The target is a sugar fermentation stimulation protein homolog from Bacillaceae, and the sequence used may be just one domain of it. Its binding site spreads over strands, loops and helices, with many arginines and lysines around a few exposed nonpolar patches.

Target sequence: MRKPTCFIPFPQPLYPARFVKRSNRFILYCTLNHTGETVRVHMGDPGRLKELLHSGTIIYLSFHDSHSRKTNWSAVLVEDPHTHELVSLQTTLPNKLIDRSLKANELEEFENWSYIQREFTKGSSRFDFLLGQSNEKLAVEVKSVTLQYDGVGYFPDAVTDRGRKHVHELAQIAKEDGWHASILFVCQRRDISKVKVADWIDPAFAKALGRAYENGVKIQARSCEITLEGMYLSHPIPVEVEK

Starting minibinder, 94 residues: TLETIASLLEKDEDPAFDAEDFKNFSDDDLIDTILFLIKQIAWLSEDFFEENGIDTSELSEENLEKFSKEELKLVAVFLVNEYVRLSGKDYENQ

Backbone model:
């Protein structure tokens, strides 16, 4: 079966387990399905994820044998307890998918733009990607989307002063001669067909994003496909920006 | 490397995490977290450490075992804030 462009495989094999508790942002305890053993698990997503991490939630783990370490398990995927869809816990994956897709020139929304560099500083902020076209420059900020209700992805899933600052600065960039700005939402789960702002979580971010839109910042999103084998970007999906 | 990290962290105006987030970590948990974060940052941004003057060979498991808990927390705080910056996900601050 043909793999999509920019497929990123998950570590193999994955071991299904049941969430028991979270002792801190970086450590879970899960009970392995195949042995019944409760193990310490490194959690790479330090977000609270209260909607996903319920007692008994299925989490898929990878094993890395280190004779000197106490935490030999890492959380890779969680199964949403309501929808049973897979959700990636690999927080670096959205930016890596975009990096690879830009290098391959396989994002239609940026097809006329050349990839200049990643992690560039303009003003007081560092942004994910810098693209160029003739004398024009485009700043791209990637935001990952995990929170979902009824097929709609919501960002942010927590109050985000840093995110609001970046959005304000992108709005200023969009006003500069020869500069353009874009926010690209990348979904960490396949069951999102549209992205909205979680204005009940962070109304200040919602206001900032609306103003950025009015000032010419492009606000875009990509769906994903995800299986136990790996993850890839799927098609563009709409973003609803109110105000 | 520690001096460089301390300097970079001091300049971070909007950190998502601080030392309090690691107060209940053992030295081994801190070392595991540091090693994980180094790998993730390098996978995403291979030049990050070099561009910031950080020699990750000084942050090997063997060397980290010689650090005090306060030194381990300093490194962990710096790395986690860079890690979440690179992840495209924002986390609650006060």
């Amino acid at each position: 079966m043909r793999k999509p462009t920019c497929f990123i495989p998950f570590p193999q094999p994955l071991y299904p387990a049941r969430f028991v508790k979270r002792s801190n942002r970086f450590i879970l305890y899960c009970t392995l399905n195949h042995t019944g053993e409760t193990v310490r698990v490194h959690m790479g997503d330090p977000g609270r994820l209260k909607e996903l991490l319920h007692s008994g939630t299925i989490i898929y783990l990878s094993f890395h044998d280190s004779h000197s370490r106490k935490t030999n398990w890492s959380a890779v995927l969680v199964e949403d307890p309501h929808t049973h869809e897979l959700v990636s816990l690999q927080t670096t994956l959205p930016n890596k998918l975009i990096d690879r897709s830009l290098k391959a020139n396989e994002l239609e929304e940026f097809e006329n733009w050349s990839y200049i560099q990643r992690e560039f500083t303009k003003g007081s902020s560092r942004f994910d990607f810098l693209l160029g076209q003739s004398n024009e420059k485009l700043a791209v900020e990637v935001k990952s989307v995990t929170l979902q209700y009824d097929g709609v992805g919501y960002f942010p899933d927590a109050v985000t002063d840093r995110g609001r600052k970046h959005v304000h600065e992108l709005a200023q960039i969009a006003k500069e001669d020869g500069w353009h700005a874009s926010i690209l939402f990348v979904c960490q789960r396949r069951d999102i067909s549209k992205v909205k702002v979680a204005d009940w979580i962070d109304p200040a971010f919602a206001k900032a994003l609306g103003r950025a839109y009015e000032n010419g910042v492009k606000i875009q999103a990509r769906s994903c496909e995800i299986t136990l084998e790996g993850m890839y970007l799927s098609h563009p999906i709409p973003v609803e920006v109110e105000k | 490397t520690l001096e460089t990290i301390a300097s970079l962290l001091e300049k971070d105006e909007d950190p998502a995490f601080d030392a309090e987030d690691f107060k209940n970590f053992s030295d081994d948990d801190l070392i595991d977290t540091i090693l994980f974060l180094i790998k993730q940052i390098a996978w995403l941004s291979e030049d990050f450490f070099e561009e910031n003057g950080i020699d990750t060979s000084e942050l090997s498991e063997e060397n980290l075992e010689k650090f005090s808990k306060e030194e381990l927390k300093l490194v962990a705080v710096f790395l986690v804030n860079e890690y979440v910056r690179l992840s495209g996900k924002d986390y609650e601050n006060q």

In the starting model, the binder's helix 2 ran from target Arg69 to Lys96 and Arg118, while a group of nonpolar binder side chains gathered around target Phe26. Helix 5 and the tail after it reached target Asp45, Ser144 and Arg162. All structures and binding outcomes here were computed, not measured. A script chose the mutations and applied each set to the running best.

## Mutant 1: D14N

Binder Asp14 sat in a loop, resting against target Arg162. With D14N, predicted binding was unaffected.

Asn14 made a backbone-mediated hydrogen bond with Arg162, and binder Asp21 picked up a salt bridge to target Arg25. A negative charge at position 14 seemed dispensable, even beside an arginine. The starting design remained the running best.

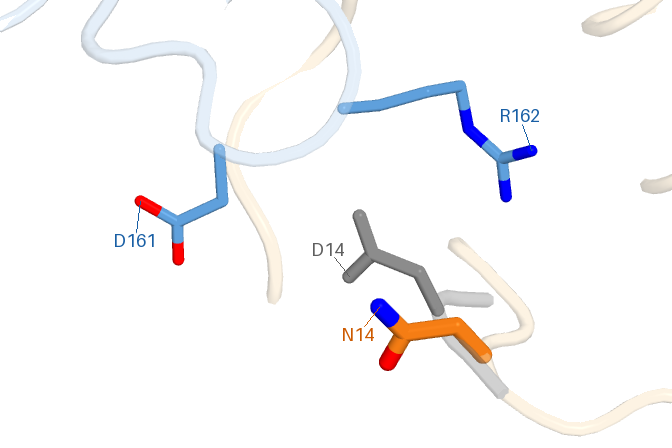
D14N beside target Asp161 and Arg162, with the old side chain in gray, the new one in orange and target residues in blue. Each close-up shows one of several predicted models, with close polar atoms joined by dashes; some don't hold up in repeat predictions, and the text doesn't count them.

## Mutant 2: E13P

Binder Glu13, in the same loop, only grazed target Lys165. For the binder carrying E13P, the modelled association was on par with the running best.

Pro13 brushed target Ser124 and Lys165. Proline removes a charge and restricts the backbone, but this glutamate probably had little to lose in the loop as it then lay. The mutation was not kept.

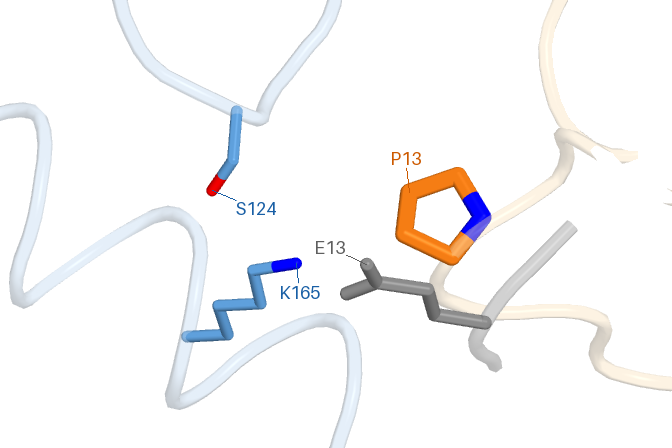
E13P with target Ser124 and Lys165.

## Mutant 3: I31L + S87D + Y91I

Binder Ile31 in helix 2 leaned on target Arg69, and Ser87 in helix 5 on target Thr91. In the binder's tail, Tyr91 hydrogen-bonded to target Asp45 and lay over Pro46 and Gly47. The computed verdict was that the combination strongly destabilized binding.

The mutant could not be placed reliably on the target, so there were no new contacts to interpret. Isoleucine lacks the ring and hydroxyl of tyrosine, and an aspartate at 87 may have been costly to bury, but no single mutation could be blamed. All three were dropped.

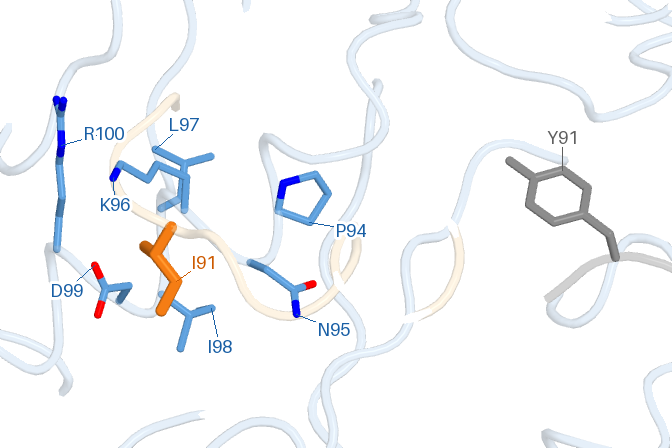
Y91I, with the mutant overlaid on the earlier design's pose and target residues Pro94 through Arg100 drawn.

## Mutant 4: D14N + E61A + D90A

Binder Asp14 touched target Arg162, while Glu61 in helix 4 hydrogen-bonded to target Ser68 and paired with Arg69. Asp90 in the binder's tail formed a salt bridge with target Lys143, contacted Phe155 and hydrogen-bonded to Thr160. As for this mutant, it was predicted to bind more tightly, and it became the running best.

Ala61 hardly reached target Arg69, Ala90 fitted against target Ala158 and Thr160, and Asn14 again hydrogen-bonded to Arg162. New salt bridges joined binder Asp12 to target Arg162 and binder Asp21 to target Arg25. Since D14N alone had been neutral, one or both alanines probably mattered. A charged group must shed water to enter an interface, and the original salt bridges may not have repaid that cost.

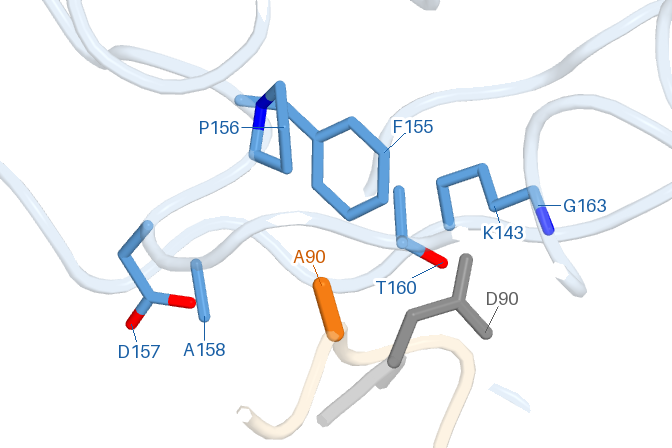
D90A among target Lys143, Phe155, Ala158, Thr160 and their neighbours.

## Mutant 5: F22Q + V80G + G88E

Binder Phe22, in a loop, and Val80, in helix 5, both pressed on target Phe26. Gly88 in the binder's tail shared a main-chain hydrogen bond with target Ser144. When these mutations were applied, predicted binding went down sharply.

The binder shifted on the target. Gln22 held no lasting contact, and Gly80 scarcely reached Phe26. Glu88 paired with target Lys143 and hydrogen-bonded to His166, but it sat near the like-charged Glu141 and lost the bond to Ser144. Thinning the nonpolar cluster and disturbing the tail were both plausible causes. The mutant was discarded.

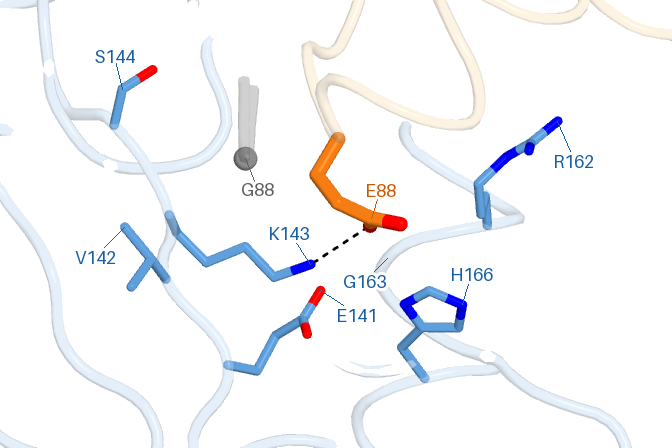
G88E with target Glu141 through Ser144, Arg162 and His166.

## Mutant 6: F22L + D29A

Binder Phe22 lay against target Phe26, and Asp29 in helix 2 made a salt bridge with target Arg40. For the binder carrying F22L + D29A, the computed association was heavily disfavored relative to the running best.

No trustworthy bound arrangement emerged, and the pair was rejected. Both mutants lacking Phe22 had fared badly, which suggested that its aromatic ring mattered. Neither changed Phe22 alone, however, and here the missing salt bridge could also have been responsible.

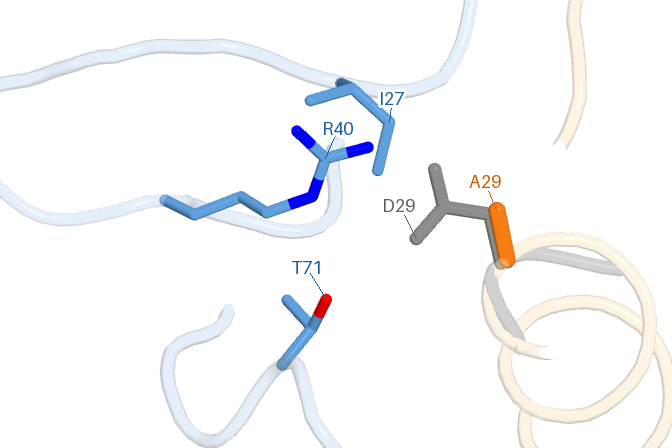
D29A, with the mutant overlaid on the earlier design's pose near target Ile27, Arg40 and Thr71.

## Mutant 7: L44G

Binder Leu44, at the end of helix 2, contacted target Thr92, Asn95 and Lys96 and had a backbone hydrogen bond with Arg118. The predicted verdict on L44G was stabilizing for binding, making this the new running best.

The glycine kept the bond to Arg118 while other contacts rearranged. Binder Phe36 reached target Met43, binder Trp43 traded target Thr92 for Gln90, and binder Ser87 gained a backbone hydrogen bond with target Ser144. Leucine's bulk may have kept its neighbours from settling, or glycine may have suited the backbone turn at the helix end.

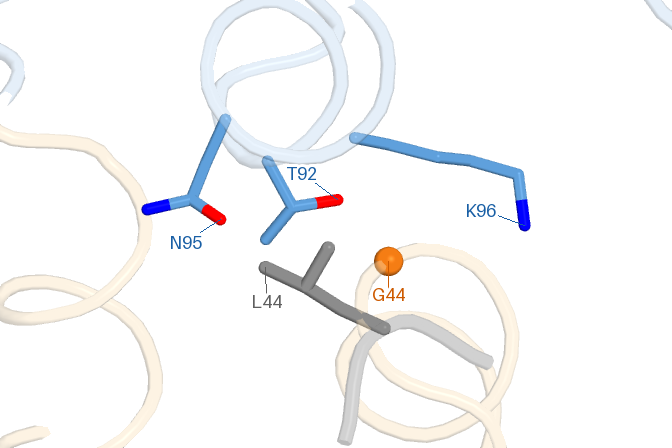
L44G next to target Thr92, Asn95 and Lys96.

## Mutant 8: N14D + G44L + A90G

Binder Asn14 now only skimmed target Asp161 and Arg162. Binder Gly44 held its bond to target Arg118, and Ala90 sat against target Ala158 and Thr160. With these three mutations, predicted binding suffered.

Asp14 stayed peripheral, Leu44 regained its old contacts, and Gly90 had only faint contact with the target. Salt bridges from binder Asp12 and Glu13 also disappeared. The result agreed with the earlier preference for glycine at 44, though losing alanine's methyl group at 90 may have contributed. The running best was retained.

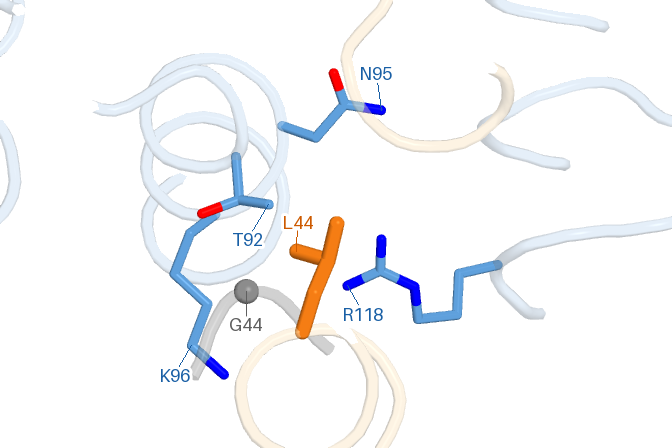
G44L with target Thr92, Asn95, Lys96 and Arg118.

## Mutant 9: D12L + S45K

Binder loop residue Asp12 formed a salt bridge with target Arg162, and Ser45, just past helix 2, made slight contact with target Arg118. As for D12L + S45K, the binder was predicted to hold the target more tightly, and both mutations were carried forward.

Lys45 lay along target Arg118 and Glu119, whereas Leu12 merely brushed target Arg126. Binder Glu13 took over the salt bridge to Arg162 and hydrogen-bonded to target Ser125. The gain could have come from lysine's longer reach, from a loop rearrangement that engaged Glu13, or from both.

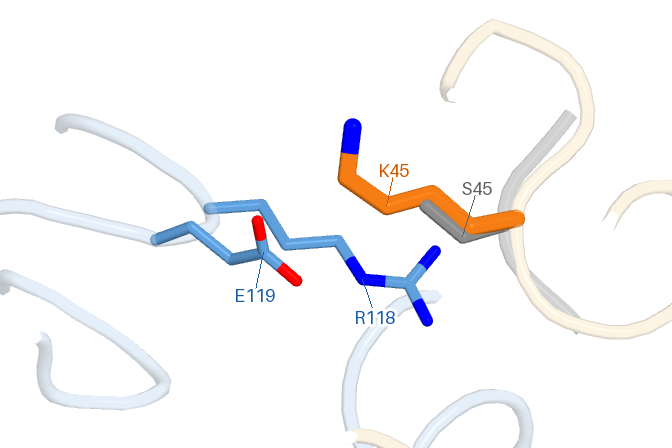
S45K alongside target Arg118 and Glu119.

## Mutant 10: N14Y + R85Y

Binder Asn14 rested on target Arg162. Arg85 in helix 5 paired with target Glu119 while lying against two like charges, target Arg126 and Arg162. Once both tyrosines were introduced, expected binding fell steeply.

Tyr14 touched target Asp161, Arg162 and Lys165. Tyr85 contacted target Glu119, Arg126, Arg162 and His166 and hydrogen-bonded to the backbone of Arg126 and Phe127. However, the salt bridge to Glu119 was gone, and binder Glu13 lost its links to Ser125 and Arg162. The rings may have displaced polar interactions worth more than the added packing. Neither was kept.

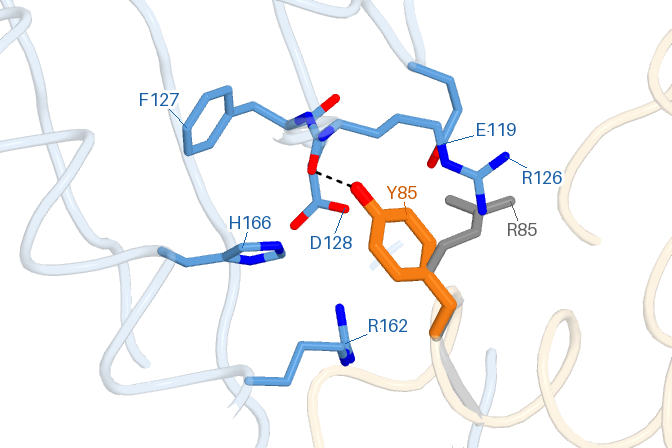
R85Y among target Glu119, Arg126, Phe127, Arg162 and His166.

## Mutant 11: N14D

This mutation restored the starting residue in place of binder Asn14, which touched target Arg162. For the binder carrying N14D, the predicted association matched that of the running best.

Asp14 leaned on the same arginine, while binder Glu92 exchanged its salt bridge with target Arg48 for contact with Val159. Aspartate and asparagine had now looked interchangeable in two backgrounds, suggesting that their shared size mattered more than charge. Asn14 stayed.

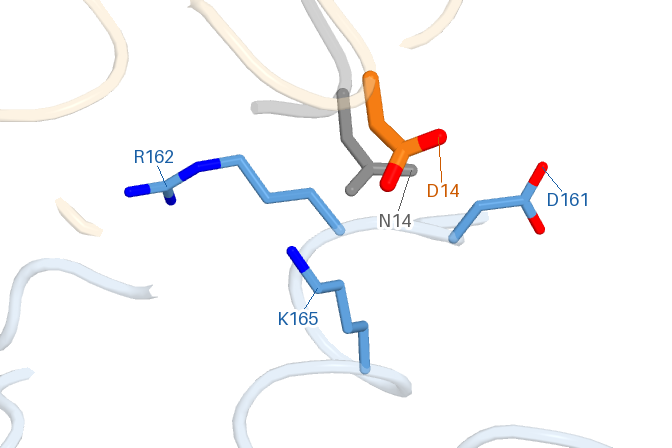
N14D near target Asp161, Arg162 and Lys165.

## Mutant 12: F25L

Binder Phe25, in the loop before helix 2, covered target Asn24 and Phe26. The computed verdict on F25L was neutral for binding.

Leu25 only grazed Asn24, but contacts appeared elsewhere, including binder Trp43 with target Lys96 and a salt bridge from binder Lys89 to target Asp157. Either these compensated or the ring had contributed little. The running best kept Phe25.

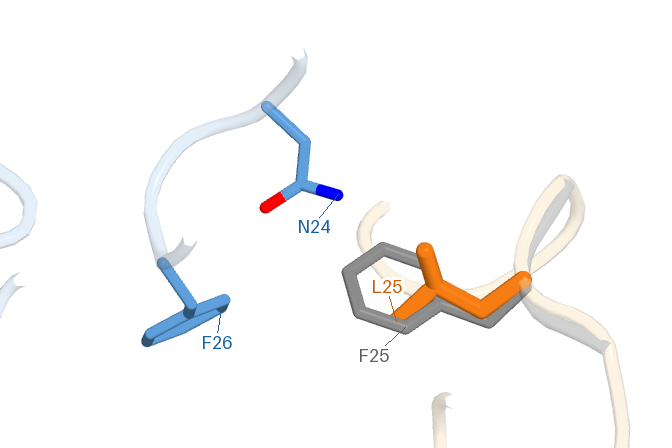
F25L beside target Asn24 and Phe26.

## Mutant 13: E13W + E46L

By this point binder Glu13 hydrogen-bonded to target Ser125 and His166 and formed salt bridges with Arg162 and Lys165. Binder Glu46, in the loop after helix 2, scarcely met target Lys96. With this pair, the binder was predicted to bind far more loosely.

Trp13 lay against target Asp161 and Lys165 and made a backbone hydrogen bond with Arg162, while Leu46 found no stable partner. Loss of the charged network at 13 was the likelier cause, although it was not isolated. The earlier tolerance of proline fitted this reading, because the network had not yet formed then. The mutant was dropped.

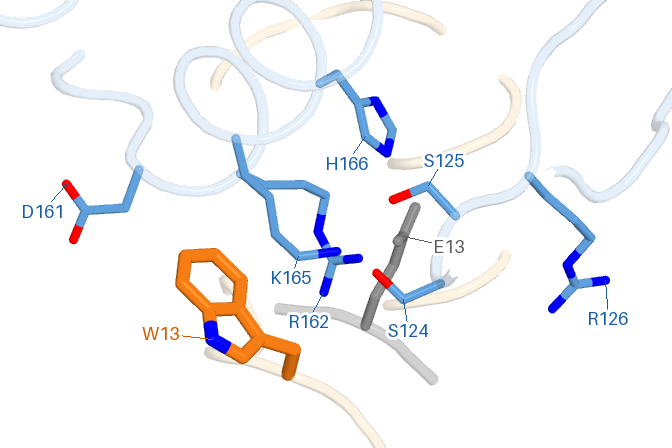
E13W with target Ser125, Asp161, Arg162, Lys165, His166 and nearby residues.

## Mutant 14: D29S + Q40M + V84L

In binder helix 2, Asp29 paired with target Arg40 and Lys70, and Gln40 lightly touched target Gln90 and Thr92. Val84 in helix 5 just reached target Pro46. When the three mutations were applied, modelled binding went down.

Ser29 lost both salt bridges, Met40 remained marginal, and Leu84 made fuller contact with Pro46. That extra packing apparently could not offset removing an acid from a basic patch. This fitted the poor result of the mutant containing D29A, though position 29 was never changed alone. The running best stood.

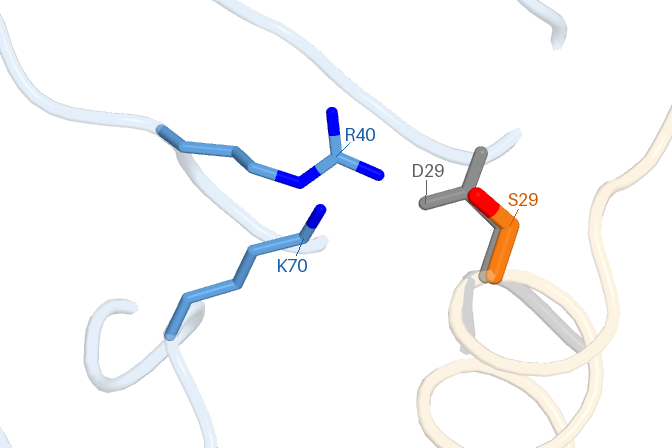
D29S facing target Arg40 and Lys70.

## Mutant 15: E82K + G88S

Binder Glu82 in helix 5 formed a salt bridge with target Arg126, and binder Gly88 made its main-chain bond to target Ser144. In the case of E82K + G88S, predicted binding suffered.

Lys82 had no persistent target contact. Ser88 preserved the bond to Ser144, added one to target Asn95 and touched Val142 and Lys143, but binder Glu13 lost its hold on target Ser125 and Arg162. Reversing a charge beside the target's arginines was a likely cause, though a cost from serine could not be excluded. Neither mutation was kept.

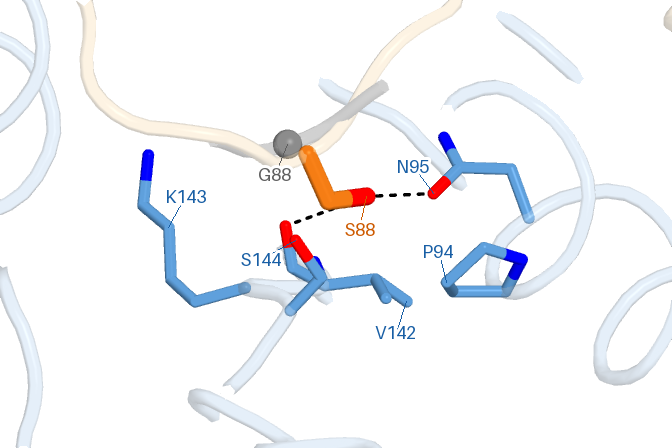
G88S with target Pro94, Asn95, Val142, Lys143 and Ser144.

## The best design and what the predictions favored

Mutant 9 was the best overall, carrying D12L + D14N + L44G + S45K + E61A + D90A relative to the start. It was predicted to bind far better than the starting design, with a confidently modelled interface.

Final sequence: TLETIASLLEKLENPAFDAEDFKNFSDDDLIDTILFLIKQIAWGKEDFFEENGIDTSELSAENLEKFSKEELKLVAVFLVNEYVRLSGKAYENQ

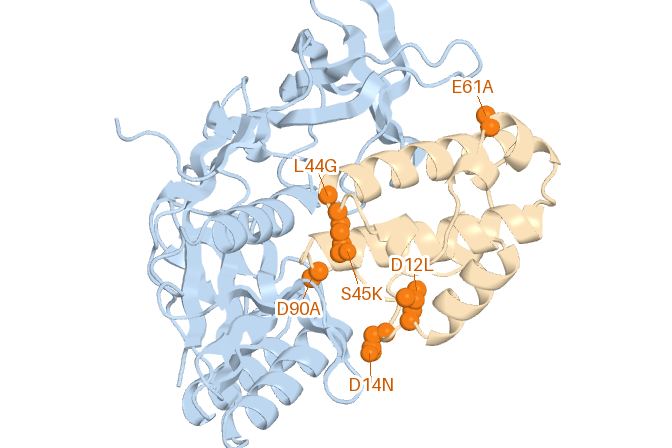
The whole final complex, with the target in pale blue, the binder in pale orange and side chains that differ from the start as orange spheres.

The predictions favored acidic binder residues facing the target's basic patches: Glu13 at Arg162 and Lys165, Asp29 at Arg40 and Lys70, and Glu82 at Arg126. They also favored keeping binder Phe22 and Val80 against target Phe26, binder Arg85 beside target Glu119, and binder Tyr91 over target Pro46. These preferences were inferred from combined mutations. Binder Asp28, Asp32, Phe36, Trp43 and Tyr83 supplied further acidic and aromatic contacts but were never varied.

Small side chains were favored elsewhere on the binder, most clearly glycine over leucine at 44. Alanines at 61 and 90 came with a predicted gain, as did Leu12 together with Lys45, and neither mutant replacing Gly88 helped. Position 14 accepted aspartate or asparagine, and position 25 accepted leucine.

The predictions argued against thinning the cluster at binder positions 22 and 80, removing or reversing well-paired acids, and putting bulky aromatics into the polar network around target Arg162, even where they added contacts.